# Reading a Nanobody's Grip on a Loop Tyrosine

Let's begin with one tyrosine. It sits in a surface loop of the target, next to an aspartate, and in the starting design three separate binder side chains rest against it. Around that tyrosine lie the other features of the site: a patch built from a helix end and the loop after it, a few strand residues, and a small shelf of proline and threonine.

The target is a 4'-phosphopantetheinyl transferase domain-containing protein from Bacteroidota. Enzymes of this family attach a phosphopantetheine arm to carrier proteins. The binder is a nanobody, a single antibody domain that reaches its target mainly through three loops, CDR1, CDR2 and CDR3.

Every verdict on binding here is a forecast, drawn from how well a modelled interface rates; the structures are computed too, and nothing is measured.

Target sequence: MPISQIQKFEDGSILGLWRISETIDDLIPLAILTHDELEQLYKFKSATRQLHWLAWRALIHRIAPSSPFSLIYDNNGKPFPNDYSFQLSVSHSGNWASCLINPTHPVGLDIEAIQERVLKVKERFLSSEELEYFLSLGNDPLIFTILWSTKEAVFKYIGRKGVDIRQQIKIEPFSPLVSHTFYVNIRDNLNHNRLMLNWENIDDKYLIVYTL

Starting nanobody: QVQLQESGGGLVQAGGSLRLSCAASGNVSSIAFVGWYRQAPGKERELVASILDDGRTNYADSVKGRFTISRDNAKNTVYLQMNSLKPEDTAVYYCAARLGTPFFGRLIPNPNKIYWGQGTQVTVSS

Residues are counted straight along each chain, not by an antibody scheme. Our tyrosine is target Tyr84, and its neighbour is target Asp83. Binder Phe33, Leu52 and Pro109 pack against Tyr84, while binder Arg98 makes a hydrogen bond to the backbone of Asp83. Further along CDR3, binder Phe103 and Phe104 cover the patch around target Tyr157 and Ile158.

Each trial alters the template, meaning the best design so far. A change is carried forward only if the prediction improves.

## The CDR3 tip and the CDR1 phenylalanine

Trial 1 is G105S, in the middle of CDR3. Binder Gly105 has no steady contact with the target, but it sits between Phe104 and Arg106, which both do. The variant comes out far behind in the prediction, so the template keeps its glycine. The model gives no dependable placement for Ser105, so its contacts can't be read. A likely reason is that glycine, having no side chain, allows the loop a shape that serine makes harder.

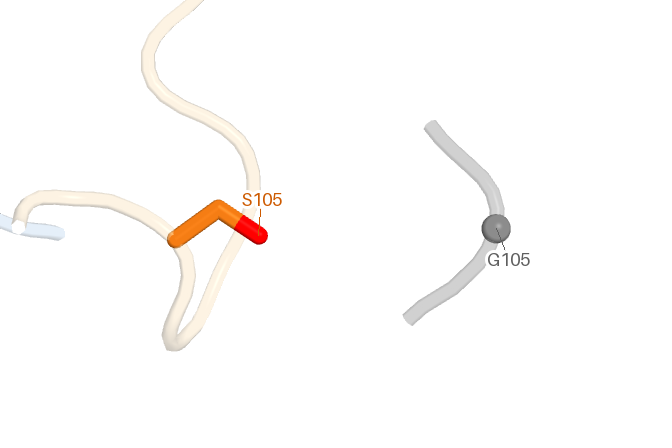
G105S, laid onto the earlier design's pose, with the old side chain in gray and the new one in orange; the target is blue, and none of its residues is close enough to be drawn. Throughout, dashed lines are the polar contacts of just the one model drawn; a bond that most other predictions lack is treated as absent in the text.

Trial 2 moves to CDR1 with F33G. Binder Phe33 packs on target Asp83 and Tyr84. Without it, the design is a poorer predicted binder, and the template stays as it was. Gly33 reaches nothing steadily, and two neighbours loosen as well: binder Leu47 loses its packing on Asp83, and Arg98 loses Ser85. The simplest inference is that removing a large aromatic side chain leaves Tyr84 less well covered.

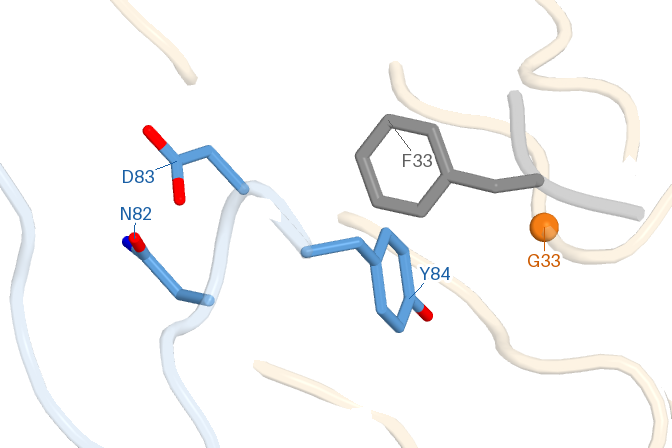
F33G, with target residues Asn82, Asp83 and Tyr84.

## The end of CDR3 and the phenylalanine pair

Trial 3 is N112S, near the end of CDR3, where binder Asn112 makes only light contact with target Thr104. Here the predicted effect is positive, and Ser112 joins the template. Serine still touches Thr104 only lightly, and now grazes target Pro103 too. Nearby, the backbone of binder Pro109 gains a hydrogen bond to target Gln87. Serine is smaller than asparagine, which may suit a tight spot, but such slight contacts don't settle the matter.

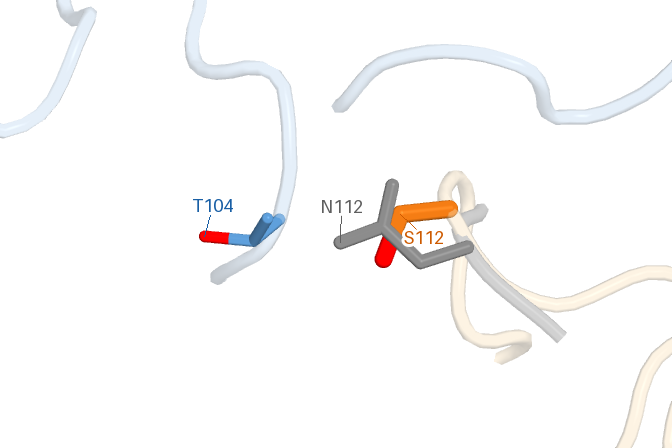
N112S, with target residue Thr104.

Trial 4 makes two changes at once, F103S + F104Q. Binder Phe103 packs on target Pro106, Tyr157 and Ile158. Phe104 packs on target Ile158, Ile186 and Asn193, and its backbone hydrogen-bonds to Arg160. The pair is expected to be a far weaker binder, and both phenylalanines remain in the template. Neither new side chain has a position the model can vouch for. Both changes swap a large aromatic group for a polar one over a largely greasy patch, which probably hurts, though this trial can't say which swap matters more.

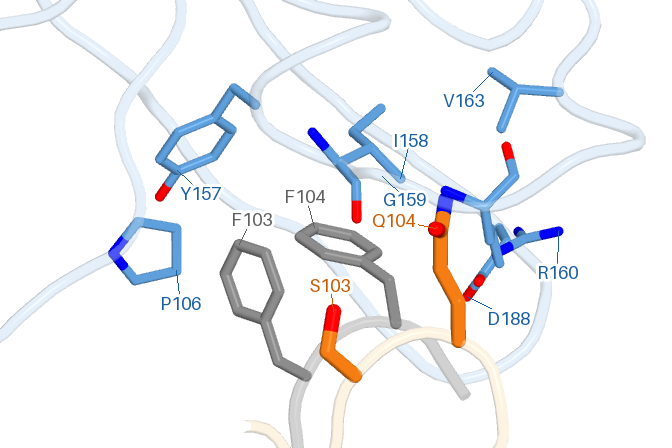
F103S + F104Q, laid onto the earlier design's pose, with target residues Pro106, Tyr157, Ile158, Gly159, Arg160, Val163 and Asp188.

## Arg98 beside the tyrosine loop, and CDR2

Trial 5 is R98H. Binder Arg98, at the start of CDR3, hydrogen-bonds to the backbone of target Asp83 and packs on Tyr84. With histidine there, the design falls behind in the prediction, and Arg98 stays. His98 finds no steady partner. Binder Ile108 picks up target Gln87, but the Pro109 backbone bond to Gln87 disappears, as does the packing of binder Pro111 on target Phe86. Histidine is shorter than arginine, and may simply not reach.

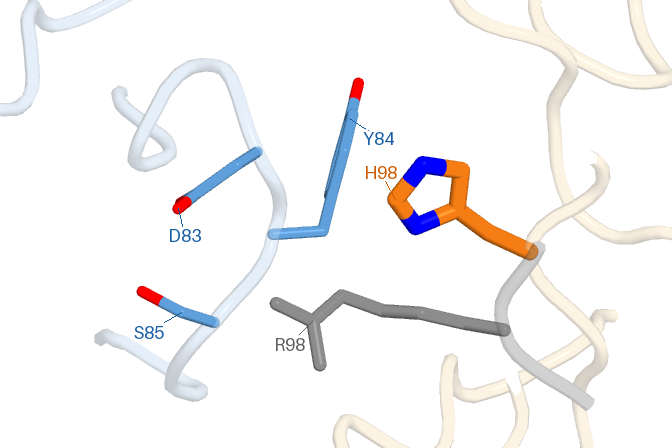
R98H, with target residues Asp83, Tyr84 and Ser85.

Trial 6 is a CDR2 pair, D53S + N58D. Binder Asp53 has no steady contact with the target, while Asn58 packs on target Ile72, a strand residue. This double change is a better predicted binder, and both parts enter the template. Yet Ser53 still touches nothing steadily, Asp58 only skims target Ile72 and Asn82, and the Pro109 backbone bond to Gln87 is absent. The contacts don't explain the gain, and the two changes can't be judged separately.

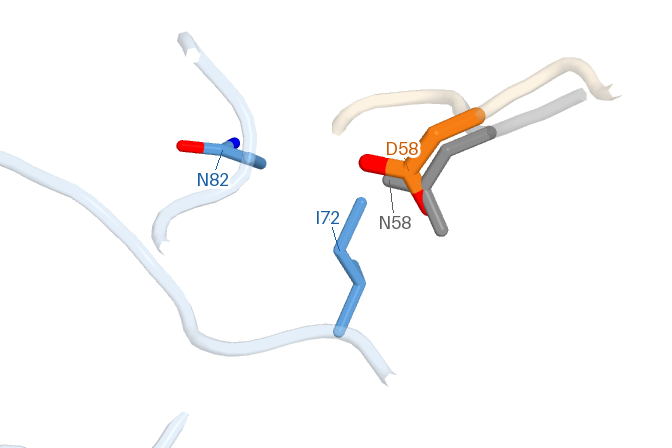
The N58D part of D53S + N58D, with target residues Ile72 and Asn82.

Trial 7 is R98K + P109F, both in CDR3. In the current template, binder Arg98 holds the backbone of target Asp83 and packs on Tyr84 and Ser85; Pro109 also packs on Tyr84. The predicted effect is strongly negative, so neither change is kept. Lys98 does preserve the hydrogen bond to Asp83, but not the packing, and Phe109 still rests on Tyr84. Elsewhere, binder Pro111 lets go of target Phe86 and Gln87, and binder Arg106 moves close to target Lys78, where two positive charges should repel. That may be part of the cost, but the blame can't be divided between the two changes.

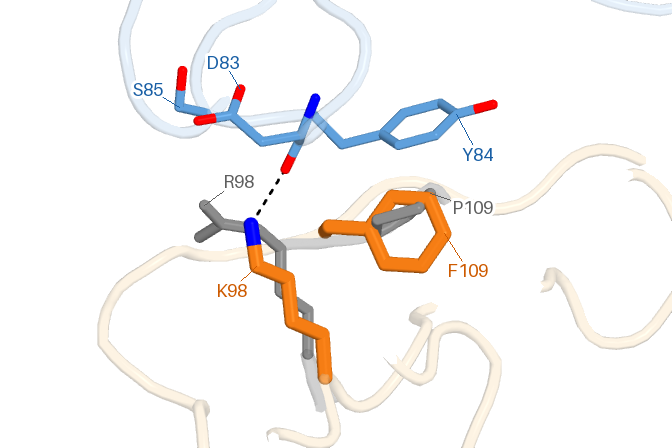
R98K + P109F, with target residues Asp83, Tyr84 and Ser85.

## From the helix patch back to Tyr84

Trial 8 is F103M. Binder Phe103 packs on target Pro106, Tyr157 and Ile158, and methionine keeps the greasy character while giving up the aromatic ring. The variant comes out far behind in the prediction, and the template holds on to Phe103. Met103 packs only on Tyr157. There are gains nearby: binder Arg106 forms a salt bridge with target Asp74 and a hydrogen bond to the backbone of Gly159, and Ile108 reaches Pro106. They don't rescue the prediction, which suggests that a broad aromatic face matters here.

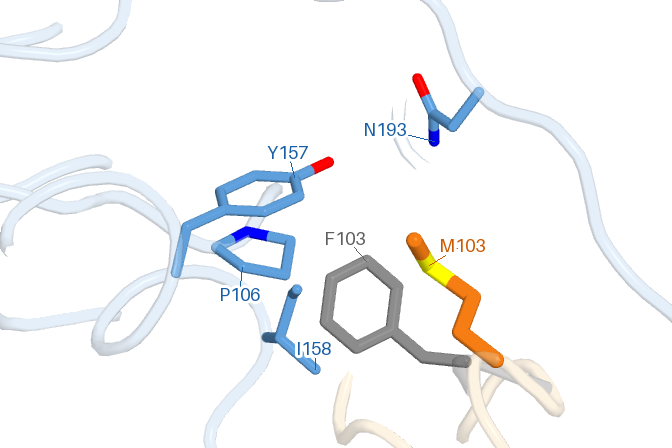
F103M, with target residues Pro106, Tyr157, Ile158 and Asn193.

Trial 9 returns to binder Arg98, still bonded to the backbone of target Asp83 and packed on Tyr84 and Ser85, with R98V. This is expected to be a much weaker binder, and it is set aside. Val98 has no steady contact at all. Binder Pro111 also loses target Phe86, Gln87 and Thr104, although Arg106 gains a hydrogen bond to the backbone of Tyr157 and Ile108 gains Pro106. Valine is short and has no polar group in its side chain, so it can't replace arginine's hydrogen bond.

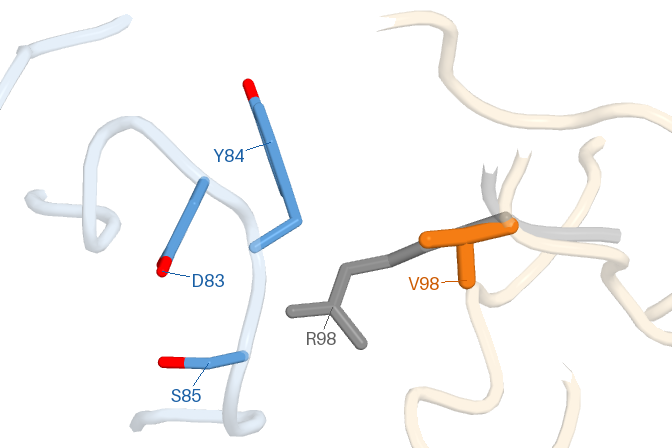
R98V, with target residues Asp83, Tyr84 and Ser85.

Trial 10 is L52I, in CDR2, where binder Leu52 packs on target Tyr84. In the prediction the two designs are level, so the template keeps its leucine. Ile52 packs on Tyr84 as well. Leucine and isoleucine are close in size and equally greasy, so a tie is no great surprise.

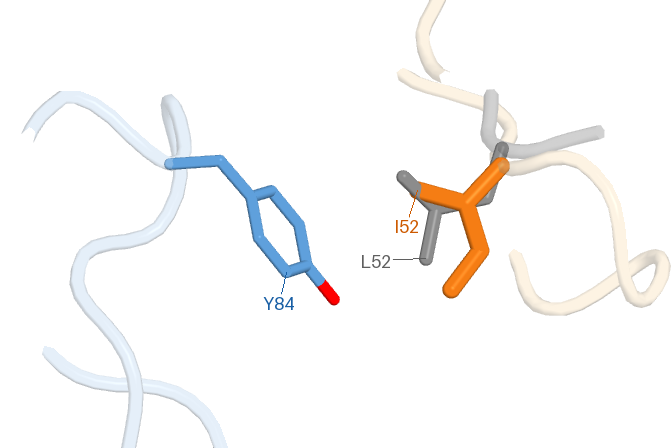
L52I, with target residue Tyr84.

Trial 11 combines L52R + R98V. The first replaces the leucine that packs on target Tyr84; the second again removes the arginine that holds Asp83. The result is a far poorer predicted binder, and the template is unchanged. Arg52 both packs on Tyr84 and hydrogen-bonds to it, and the Pro109 backbone bond to Gln87 returns. Val98 still finds nothing steady, Pro111 again loses Phe86, Gln87 and Thr104, and binder Arg106 again comes near target Lys78. R98V alone already brings a large drop, so it may account for much of this one; what L52R does by itself stays unknown.

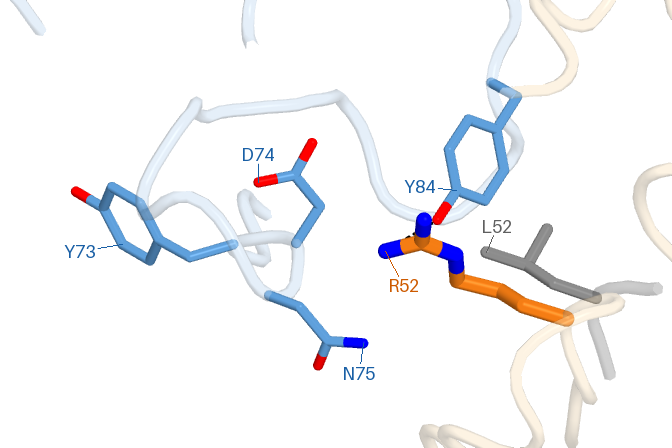
The L52R part of L52R + R98V, with target residues Tyr73, Asp74, Asn75 and Tyr84.

## The proline–threonine shelf and the CDR3 tip

Trial 12 is S112F. Binder Ser112, the residue brought in by trial 3, lightly touches target Pro103 and Thr104. Phenylalanine puts the design far behind in the prediction, and serine stays. Phe112 does pack on Thr104, so it makes more contact there, not less. Perhaps its bulk crowds a place that has room only for something small.

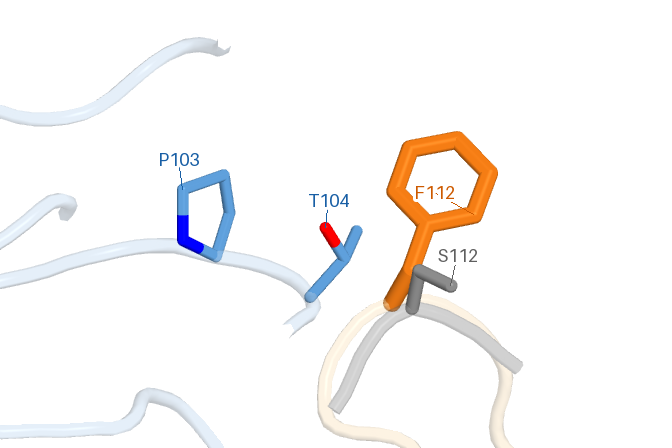
S112F, with target residues Pro103 and Thr104.

Trial 13 is F103W, at the position that packs on target Pro106, Tyr157 and Ile158. The variant comes out ahead in the prediction, and Trp103 becomes part of the template. It still packs on Pro106 and Tyr157, and its side chain now hydrogen-bonds to the backbone of Tyr157 and Ile158. Around it, binder Phe104 adds packing on Tyr157, Ile108 packs on Pro106, and the Pro109 backbone bond to Gln87 is back. Tryptophan is a larger aromatic with a polar nitrogen that phenylalanine lacks, so it can plausibly pack and hydrogen-bond together.

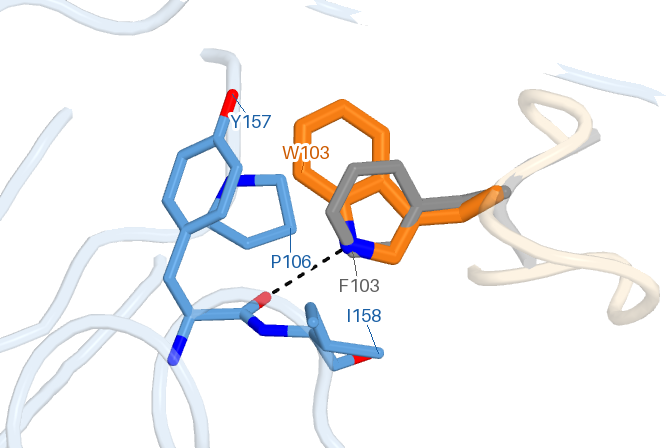
F103W, with target residues Pro106, Tyr157 and Ile158.

Trial 14 is R106E. Binder Arg106 hydrogen-bonds to the backbone of target Ile158 and packs on Arg160. With glutamate, the predicted effect is negative, and by a wide margin; Arg106 stays. Glu106 has no trustworthy position in the model. Its side chain is shorter, which may cost the hydrogen bond. Charge alone is a poor explanation, since a negative group near target Arg160 might be expected to help.

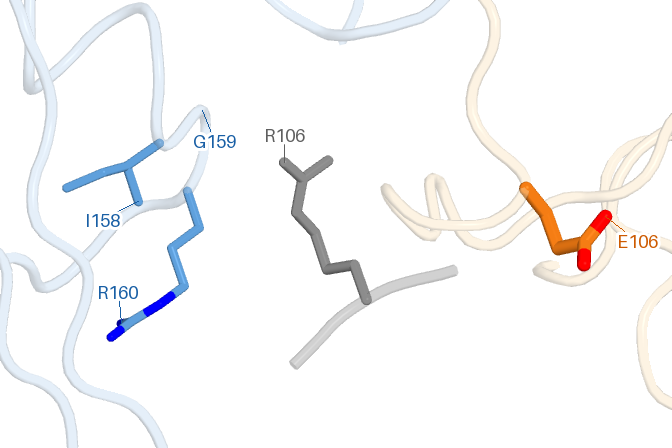
R106E, laid onto the earlier design's pose, with target residues Ile158, Gly159 and Arg160.

## CDR1 once more, and the far side of the patch

Trial 15 is F33L. Binder Phe33 packs on target Asp83 and Tyr84. Leucine makes this a weaker expected binder, and the template keeps phenylalanine. Leu33 holds on to Tyr84 but loses Asp83, while binder Asp61 gains a hydrogen bond to the backbone of target His35. As with glycine in trial 2, the aromatic ring is gone, and leucine's smaller greasy side chain seems not to make up for it.

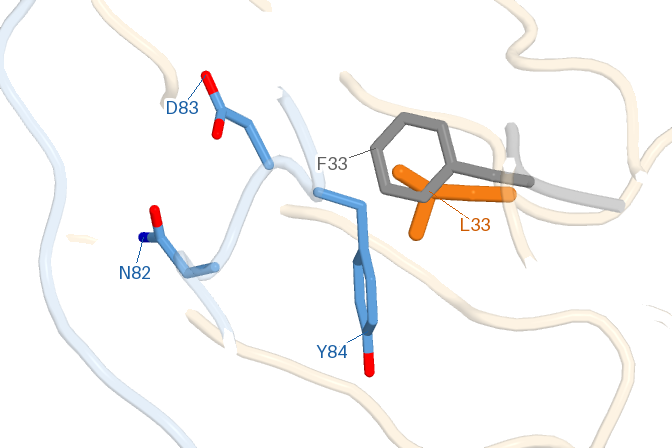
F33L, with target residues Asn82, Asp83 and Tyr84.

Trial 16 is F104M + S112H. Binder Phe104 packs on target Tyr157, Ile158, Ile186 and Asn193, with its backbone bonded to Arg160; Ser112 grazes Pro103 and Thr104. Together the changes give a much poorer predicted binder, and neither is adopted. The model places neither new side chain with confidence. Losing an aromatic at 104 and adding bulk at 112 could both hurt, but the trial doesn't separate them.

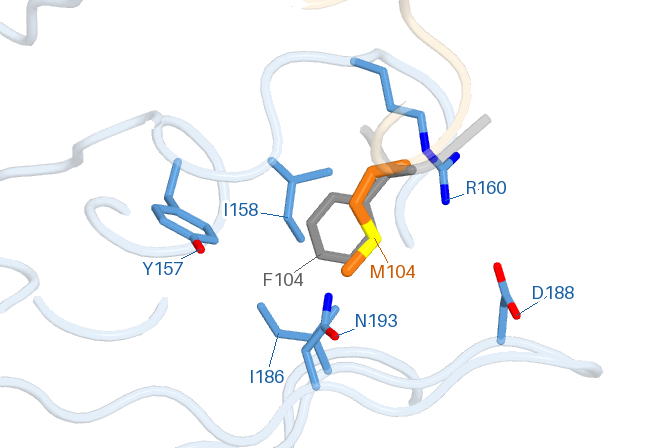
The F104M part of F104M + S112H, with target residues Tyr157, Ile158, Arg160, Ile186, Asp188 and Asn193.

## The design that stands at the end

The overall best is the template left by trial 13. It carries N112S, D53S + N58D and F103W, and it is predicted to bind far better than the starting design.

Final nanobody: QVQLQESGGGLVQAGGSLRLSCAASGNVSSIAFVGWYRQAPGKERELVASILSDGRTDYADSVKGRFTISRDNAKNTVYLQMNSLKPEDTAVYYCAARLGTPWFGRLIPNPSKIYWGQGTQVTVSS

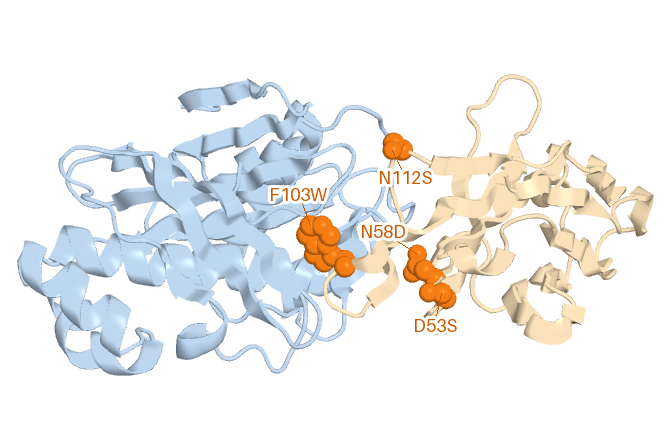
The whole final complex, with the target in pale blue, the binder in pale orange, and the side chains that differ from the start shown as orange spheres.

## What this target wants from a binder

Around target Tyr84 and Asp83, the predictions favor an aromatic at binder 33; both glycine and leucine fall behind. At 52 they favor a greasy side chain, with leucine and isoleucine equally good. At 98 they favor arginine, which joins a hydrogen bond to Asp83's backbone with packing on the loop. Histidine and valine lose both, and lysine, tried only alongside P109F, keeps just the bond.

On the patch around target Tyr157 and Ile158, binder 103 wants a broad aromatic, and tryptophan does best. Phenylalanine at 104 looks worth keeping, though it has only been changed together with other residues. Between and beside them, Gly105 and Arg106 are best left alone, as the one replacement tried at each is predicted to do great harm.

By target Pro103 and Thr104, the predictions favor a small serine at binder 112. Phenylalanine is heavily penalized, and histidine fares badly in a pair that leaves its own share unclear. In CDR2, Ser53 and Asp58 help as a pair, for reasons the contacts don't show.

What to avoid, then, is trimming the aromatics, shortening Arg98, or crowding position 112. And more contact isn't always better: Phe112 gains packing and still falls far behind.